# A minibinder against the phosphatase KdsC

The binder covers a strand, a neighboring helix and the adjoining loops of KdsC, the 3-deoxy-D-manno-octulosonate 8-phosphate phosphatase of Pseudomonadota.

Target sequence: MLPNDLPADIRDRAARVKLAVFDVDGVLTDGKLFFAADGHEIKAFHVLDGLGFKRLLANGIEVAVITSRMSHVVTERMATLGVAHVYQDQQDKRACLDELLHALKLDASQVAYTGDDLPDLAPMQKVGLAIAVANAHPWVRERAHWRTRLAGGNGAAREVCDLLLGAQGRAETELAAFLR

Starting binder, 75 residues: GIKTFAPETAIFKKVTLKQILDDGREWLTTYGGTKPFSDAIKILERAVKRSTKKDIVKFEILDQNDELVAEYDKR

Folding the sequences together gives this model.
């Protein structure tokens, strides 16, 4: 699960994580928005990310999403994955994160936050592990602790899930569970 | 159907959709921004209509004070 050249600092940060927070558009999707004339919105999620979320939850790492948009597709997708903490229509993502941390009794040092665009900078400055996806805005990439090799909607979130599980010593147990 | 517990003229500072599973677990979706009653009901209606997970047995909309606005019980 882990790259051979992972910096020790990143491994240490990932080892502390109890909550993985993801933006949706540009992170769980490729960032394209599909609008129908009747106002319907379509989002394309990646199946690898879905299993990644389920494996985090099974290993005691909580998952949340925070998005500035409002989409019933996000509600349904997260429900099917068992994600209990979904925040939509959030104009201040840092204030939203603060509320979530209070509710979960967690410290910001225990959070991994994955983002792609300028609204993600405020929560990213606060968290113990700030992650930018490969397709992120240059200013977001430059201020992240770690950057995915894969783009949003193309496995970037799965890469984050694998990093966290590997840093917490779960890689062999996870592989063994799926080889049986 | 949907049962309501707030006046149709109500305006909420935020709303939370609660999905309740048959084993008692609760999944929360919190929508920021001021919402009129009609928008809160639309959120509930769409969640109920689009739901595919059979172990979800109840849907609730809560206001900013965690007070019940509306519900739909599948049982």
């Amino acid at each position: 699960m882990l790259p051979n050249d992972l910096p020790a600092d990143i491994r240490d940060r990932a080892a502390r994580v109890k909550l993985a927070v993801f933006d949706v558009d540009g992170v769980l999707t490729d960032g394209k928005l599909f609008f129908a004339a009747d106002g319907h919105e379509i989002k394309a999620f990646h199946v690898l990310d879905g299993l990644g979320f389920k494996r985090l939850l099974a290993n005691g790492i909580e998952v949340a999403v925070i998005t500035s948009r409002m989409s019933h597709v996000v509600t349904e997708r997260m429900a099917t994955l068992g994600v209990a903490h979904v925040y939509q229509d959030q104009q201040d993502k840092r204030a939203c994160l603060d509320e979530l941390l209070h509710a979960l009794k967690l410290d910001a040092s225990q959070v991994a936050y994955t983002g792609d665009d300028l609204p993600d900078l405020a929560p990213m400055q606060k968290v113990g592990l700030a992650i930018a996806v490969a397709n992120a805005h240059p200013w977001v990439r430059e201020r992240a602790h770690w950057r995915t090799r894969l783009a949003g909607g193309n496995g970037a979130a799965r890469e984050v899930c694998d990093l966290l599980l590997g840093a917490q010593g779960r890689a062999e147990t996870e592989l063994a569970a799926f080889l049986r | 159907g949907i049962k309501t517990f707030a006046p149709e003229t109500a305006i909420f500072k935020k709303v939370t959709l609660k999905q309740i599973l048959d084993d008692g677990r609760e999944w929360l979706t919190t929508y920021g921004g001021t919402k009129p009653f009609s928008d809160a009901i639309k959120i509930l209606e769409r969640a109920v209509k689009r739901s595919t997970k059979k172990d979800i047995v109840k849907f609730e909309i809560l206001d900013q004070n965690d007070e019940l606005v509306a519900e739909y019980d599948k049982r």

All structures are computed, and each change in binding reflects a model's assessment of the interface, not a measurement.

In the starting design, the binder's second strand pairs with the backbone of target Ala84, Val86 and Gln88, while its helix lies against target Met70 and His72. Each variant is built on the running best and compared with it.

## The paired strand and its surroundings

Thr34Ser with Lys35Arg, in the loop after the binder's second strand, is predicted to reduce affinity. Thr34 has no steady target contact, whereas Lys35 rests on target Met70 and forms a salt bridge with Asp89. Arginine keeps the charge, but the variant cannot be placed reliably, and neither change can be singled out. The starting design remains the running best.

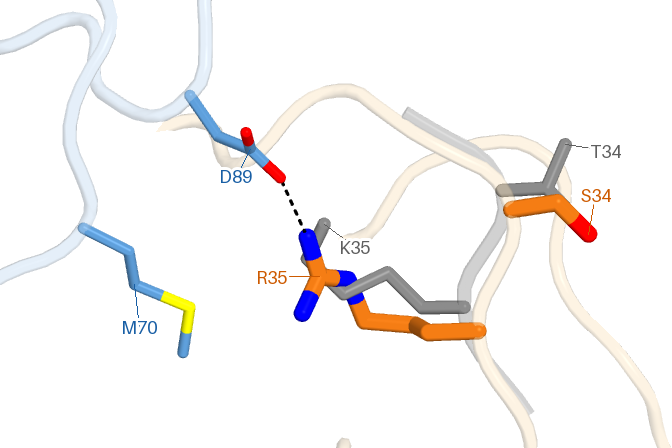
Thr34Ser and Lys35Arg are shown with target Met70 and Asp89, with old side chains in gray, new ones in orange and target residues in blue. Throughout, dashed lines are the polar contacts of just the one model drawn; the discussion ignores those that don't recur across predictions.

The Thr29Val variant has much higher predicted affinity. Both side chains lie against target Val86 and Gln88 from the second strand, while elsewhere binder Arg46 loses contact with target His72. Valine replaces a hydroxyl with a methyl group at nearly the same size, which probably suits the nonpolar Val86. This variant becomes the running best.

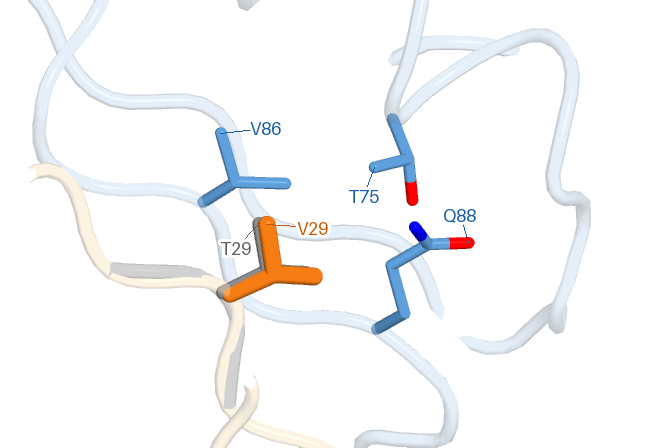
Thr29Val is shown with target Thr75, Val86 and Gln88.

Ile56Val, in a binder loop, greatly weakens modelled binding and is dropped. Isoleucine grazes target Ala79, and the shorter valine makes no steady contact. Binder Val29 gains contact with target Thr75, but binder Leu28 loses its backbone hydrogen bonds to Ala84 and Val86, and binder Thr52 no longer rests on Glu76. The missing methyl group may help hold the binder in position.

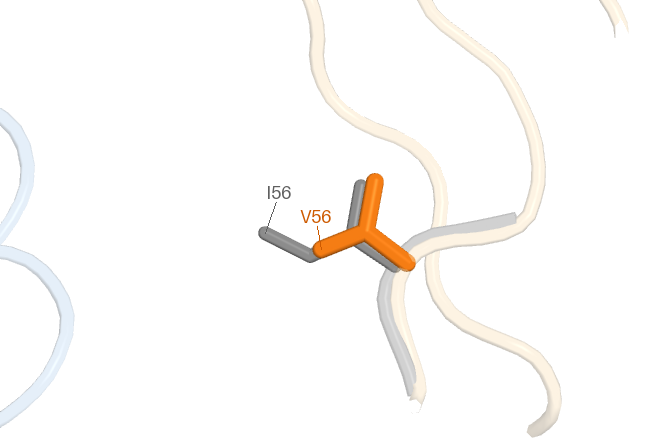
Ile56Val is shown with the old binder laid onto the new pose and no target residue close enough to draw.

On its own, Ile43Met appears to strongly disfavor binding in the prediction and is not kept. Isoleucine in the binder's helix sits against target Met70, whereas the methionine variant has no dependable bound arrangement. A flexible, unbranched chain may support this patch less well.

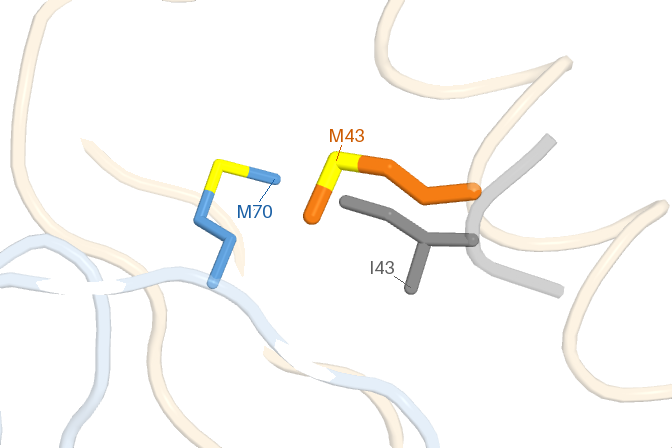
Ile43Met is shown with target Met70.

Val29Tyr is predicted to reduce affinity, so valine stays. Tyrosine keeps target Val86, leaves Gln88 and reaches Thr75, Met78, Ala79, Val83 and Ala84, with hydrogen bonds to the target backbone. Binder Arg50 also gains a salt bridge with target Glu76. However, backbone hydrogen bonds from binder Leu28, Thr30 and Thr52 to target Val86, Gln90 and Glu76, respectively, disappear. The ring seems to gain its contacts at the expense of strand pairing.

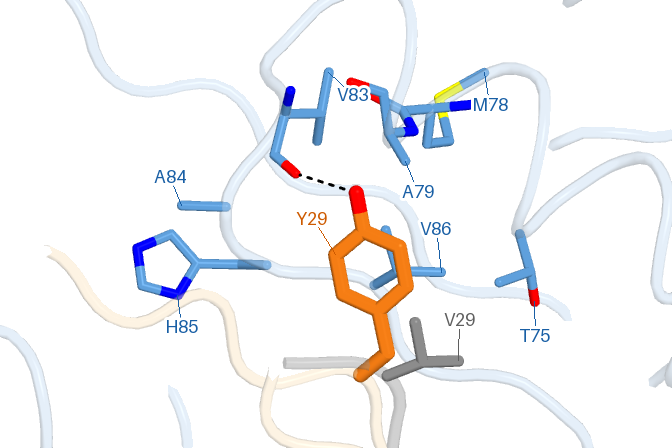
Val29Tyr is shown with target residues including Thr75, Met78, Ala79, Val83 and Val86.

## Along the target helix

The Arg50Tyr variant has higher computed affinity and becomes the running best. Arginine in the binder's helix both touches and hydrogen-bonds to target His72, while tyrosine keeps only the packing. An aromatic ring may be a better partner for the histidine than a flexible, charged chain.

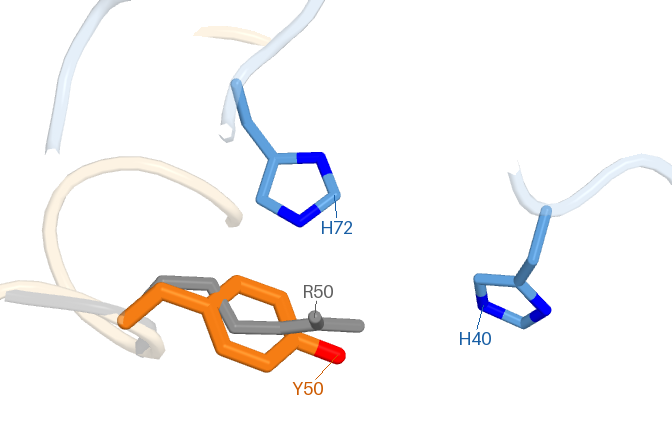
Arg50Tyr is shown with target His40 and His72.

Asp23Asn and Ser51Tyr, both in binder loops, greatly weaken predicted binding and are discarded. Position 23 has no steady target contact in either form. Ser51 only brushes target Glu76, whereas tyrosine lies against His72, Thr75 and Glu76 and hydrogen-bonds to the first two. Binder Trp27 shifts from target Ala79 to Val83, and binder Leu28 loses its backbone pairing. The added bulk may displace the strand, although neither change is tested alone.

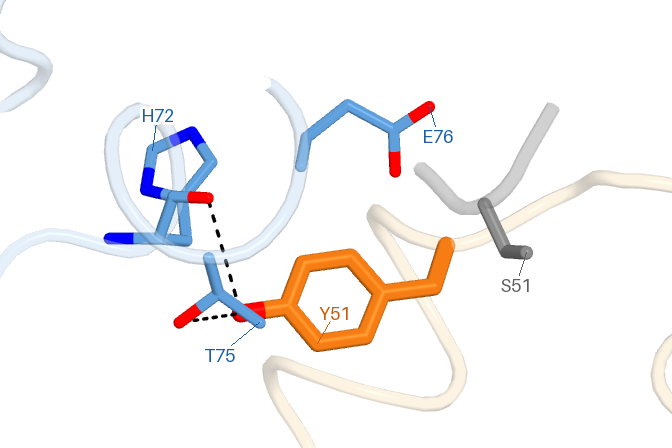
Ser51Tyr is shown with target His72, Thr75 and Glu76.

Taken alone, Gln19Met in the binder's first strand is expected to disfavor binding and is not retained. Glutamine lightly touches target Thr75 and Ala79, and methionine grazes only Ala79. Such marginal contacts do little to explain the loss.

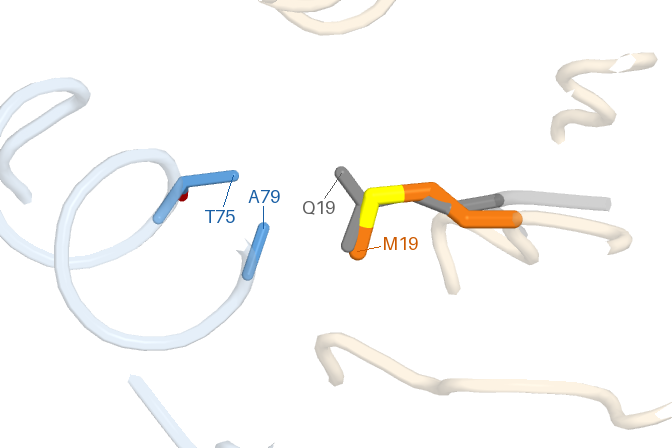
Gln19Met is shown with target Thr75 and Ala79.

## Around target Met70 and Ala79

Tyr31Val with Lys35Ser is predicted to reduce affinity sharply, and the running best stands. On the second strand, Tyr31 contacts target Met70 and Gln88 and hydrogen-bonds to Thr75, but valine reaches only Met70. Serine gives up lysine's contact with Met70 and its salt bridge with Asp89, and binder Thr30 loses its backbone bond to target Gln90. Either shortened side chain could account for the loss.

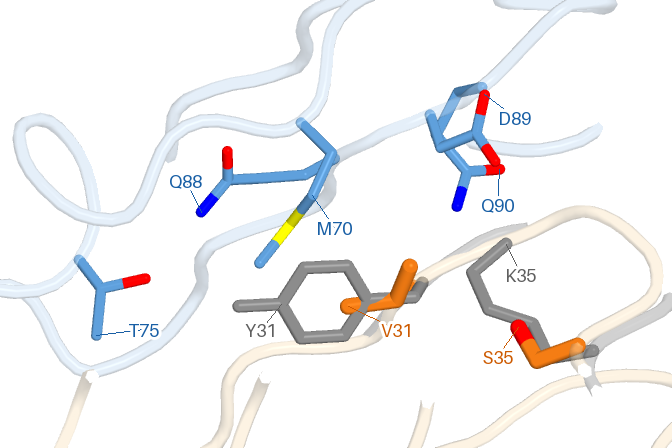
Tyr31Val and Lys35Ser are shown with target Met70, Thr75, Gln88, Asp89 and Gln90.

The Ile56Val variant, now on the Tyr50 background, has much lower predicted affinity and is again dropped. The light touch on target Ala79 disappears, this time without other contact changes. That alone hardly explains so large an effect, and a role in supporting the binder's fold is possible.

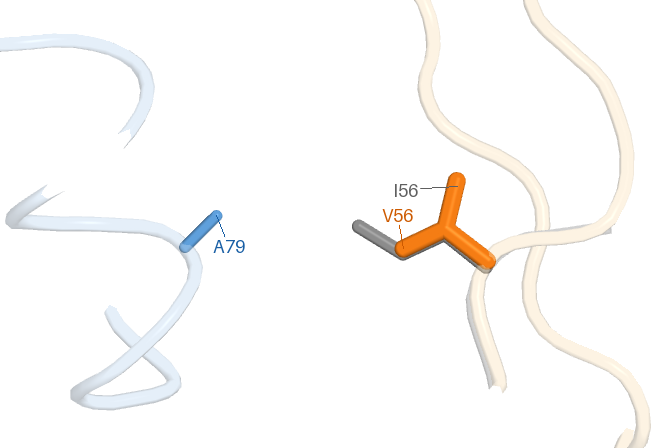
Ile56Val is shown with target Ala79.

## The binder's strands and helix

Val29Leu in the binder greatly weakens computed binding and is not adopted. Valine fits against target Val86 and Gln88, but the leucine variant cannot be positioned with confidence. Leucine is longer and branches farther from the backbone, so it may crowd the paired strands.

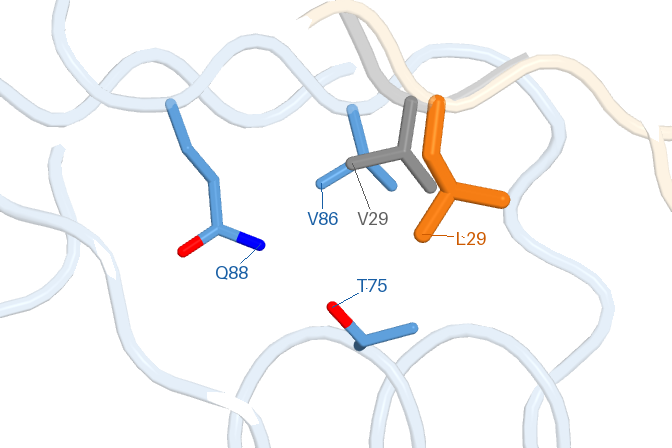
Val29Leu is shown with target Thr75, Val86 and Gln88.

Taken together, Gln19Met and Arg46Asp appear to disfavor binding in the model, and neither is kept. Met19 rests on target Ala79, replacing glutamine's faint contacts. In the binder's helix, Arg46 is back against target His72 in the running best, and aspartate keeps that contact. Gln19Met is unfavorable alone, so the charge reversal need not be responsible.

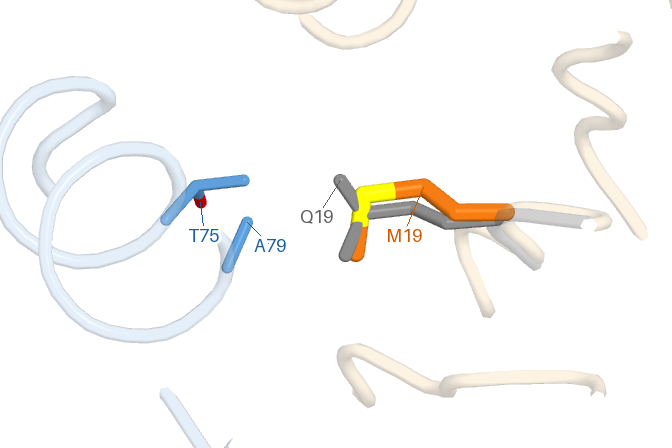
Gln19Met is shown with target Thr75 and Ala79.

Val29Ile is predicted to reduce affinity, so valine is retained. Isoleucine preserves the contacts with target Val86 and Gln88 and adds Thr75. It shares valine's branching, which may explain why it fares better than leucine, but even one extra carbon seems too much.

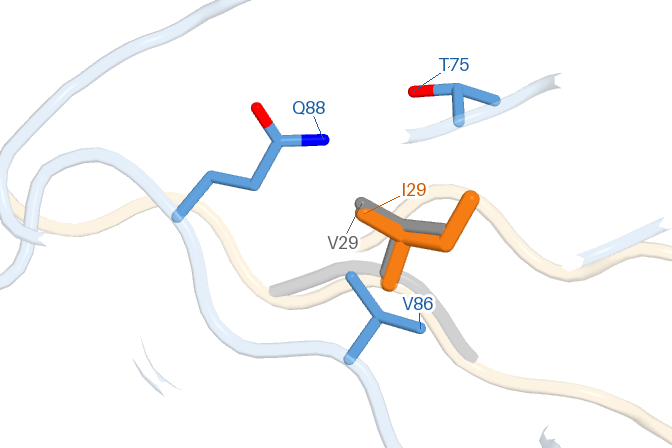
Val29Ile is shown with target Thr75, Val86 and Gln88.

The variant with Thr30Ile and Arg46Pro has predicted affinity similar to that of the running best, which it does not replace. Ile30 keeps threonine's backbone bonds to target Val86, Gln88 and Gln90 and its contact with Tyr87. Pro46 still meets target His72. Position 30 works largely through its backbone, which may explain the tolerance there.

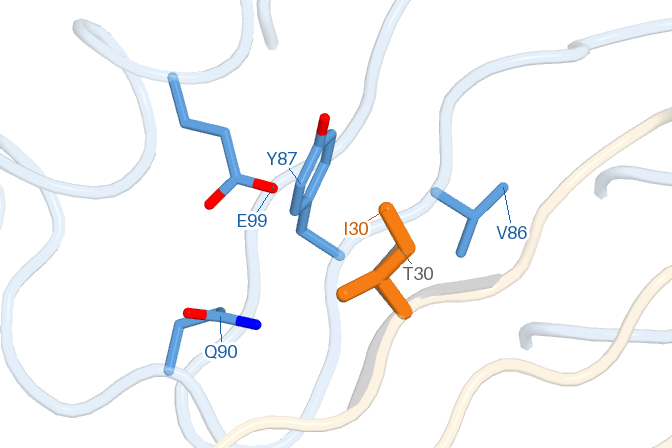
Thr30Ile is shown with target Val86, Tyr87, Gln90 and Glu99.

Leu28Lys and Val29Thr in the binder greatly weaken modelled binding and are discarded. Leucine's backbone bonds to target Ala84 and Val86 give way to glancing contacts with these residues and His85. Thr29 still meets Val86 and Gln88 but restores the hydroxyl that fared poorly earlier. The share due to lysine is unresolved.

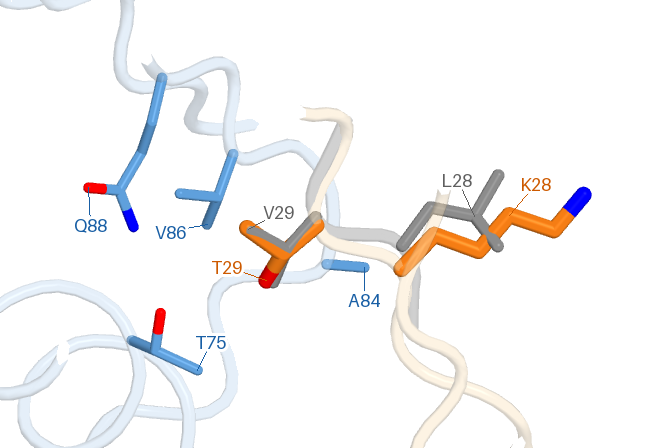
Leu28Lys and Val29Thr are shown with target Thr75, Ala84, Val86 and Gln88.

As a pair, Trp27Leu and Arg46Lys are predicted to favor binding, and both are carried forward. On the second strand, leucine covers target Ala79, Gly82 and Ala84 as tryptophan does, while Lys46 only skims the His72 that arginine lies against. A smaller nonpolar group may settle more easily on this patch, but the contacts do not show which change helps.

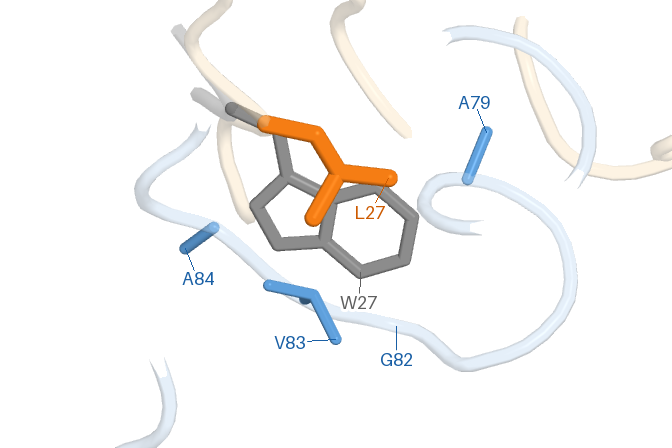
Trp27Leu is shown with target Ala79, Gly82, Val83 and Ala84.

## The whole interface

The best design overall carries Trp27Leu, Thr29Val, Arg46Lys and Arg50Tyr. Its interface is confidently modelled, and its predicted binding is far better than that of the start.

Final sequence: GIKTFAPETAIFKKVTLKQILDDGRELLVTYGGTKPFSDAIKILEKAVKYSTKKDIVKFEILDQNDELVAEYDKR

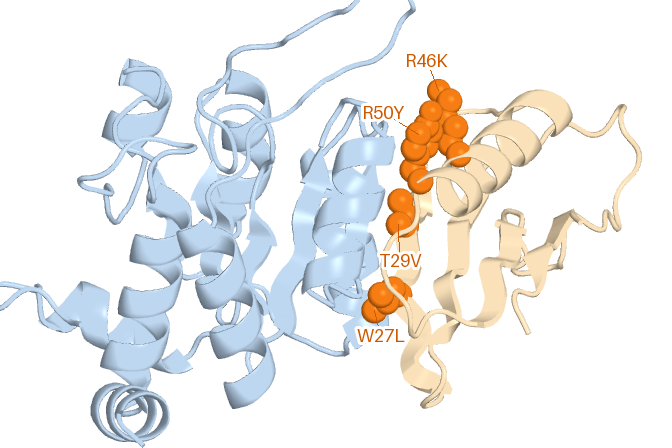
The final complex shows the target in pale blue and the binder in pale orange, with side chains that differ from the start as orange spheres.

The predictions favor intact backbone pairing from binder Leu28, Thr30 and Gly32 to target Ala84, Val86 and Gln88. Within that stretch, position 29 calls for a small, nonpolar side chain, with valine ahead of threonine, isoleucine, leucine and tyrosine.

Around the strand, the favored binder places Tyr50 against target His72, keeps isoleucine at positions 43 and 56 and glutamine at 19, and covers target Ala79, Gly82 and Ala84 with nonpolar Leu27. It also retains hydrogen bonds from Tyr31 and Thr52 to target Thr75 and Glu76, and salt bridges from Lys35 and Lys14 to target Asp89 and Glu99, although none of these four binder residues is changed alone. The side chains at positions 30 and 46 appear more forgiving.

The predictions disfavor shortening Tyr31 and Lys35 together, trimming Ile56, and adding bulk that gains side-chain contacts while breaking the backbone pairing.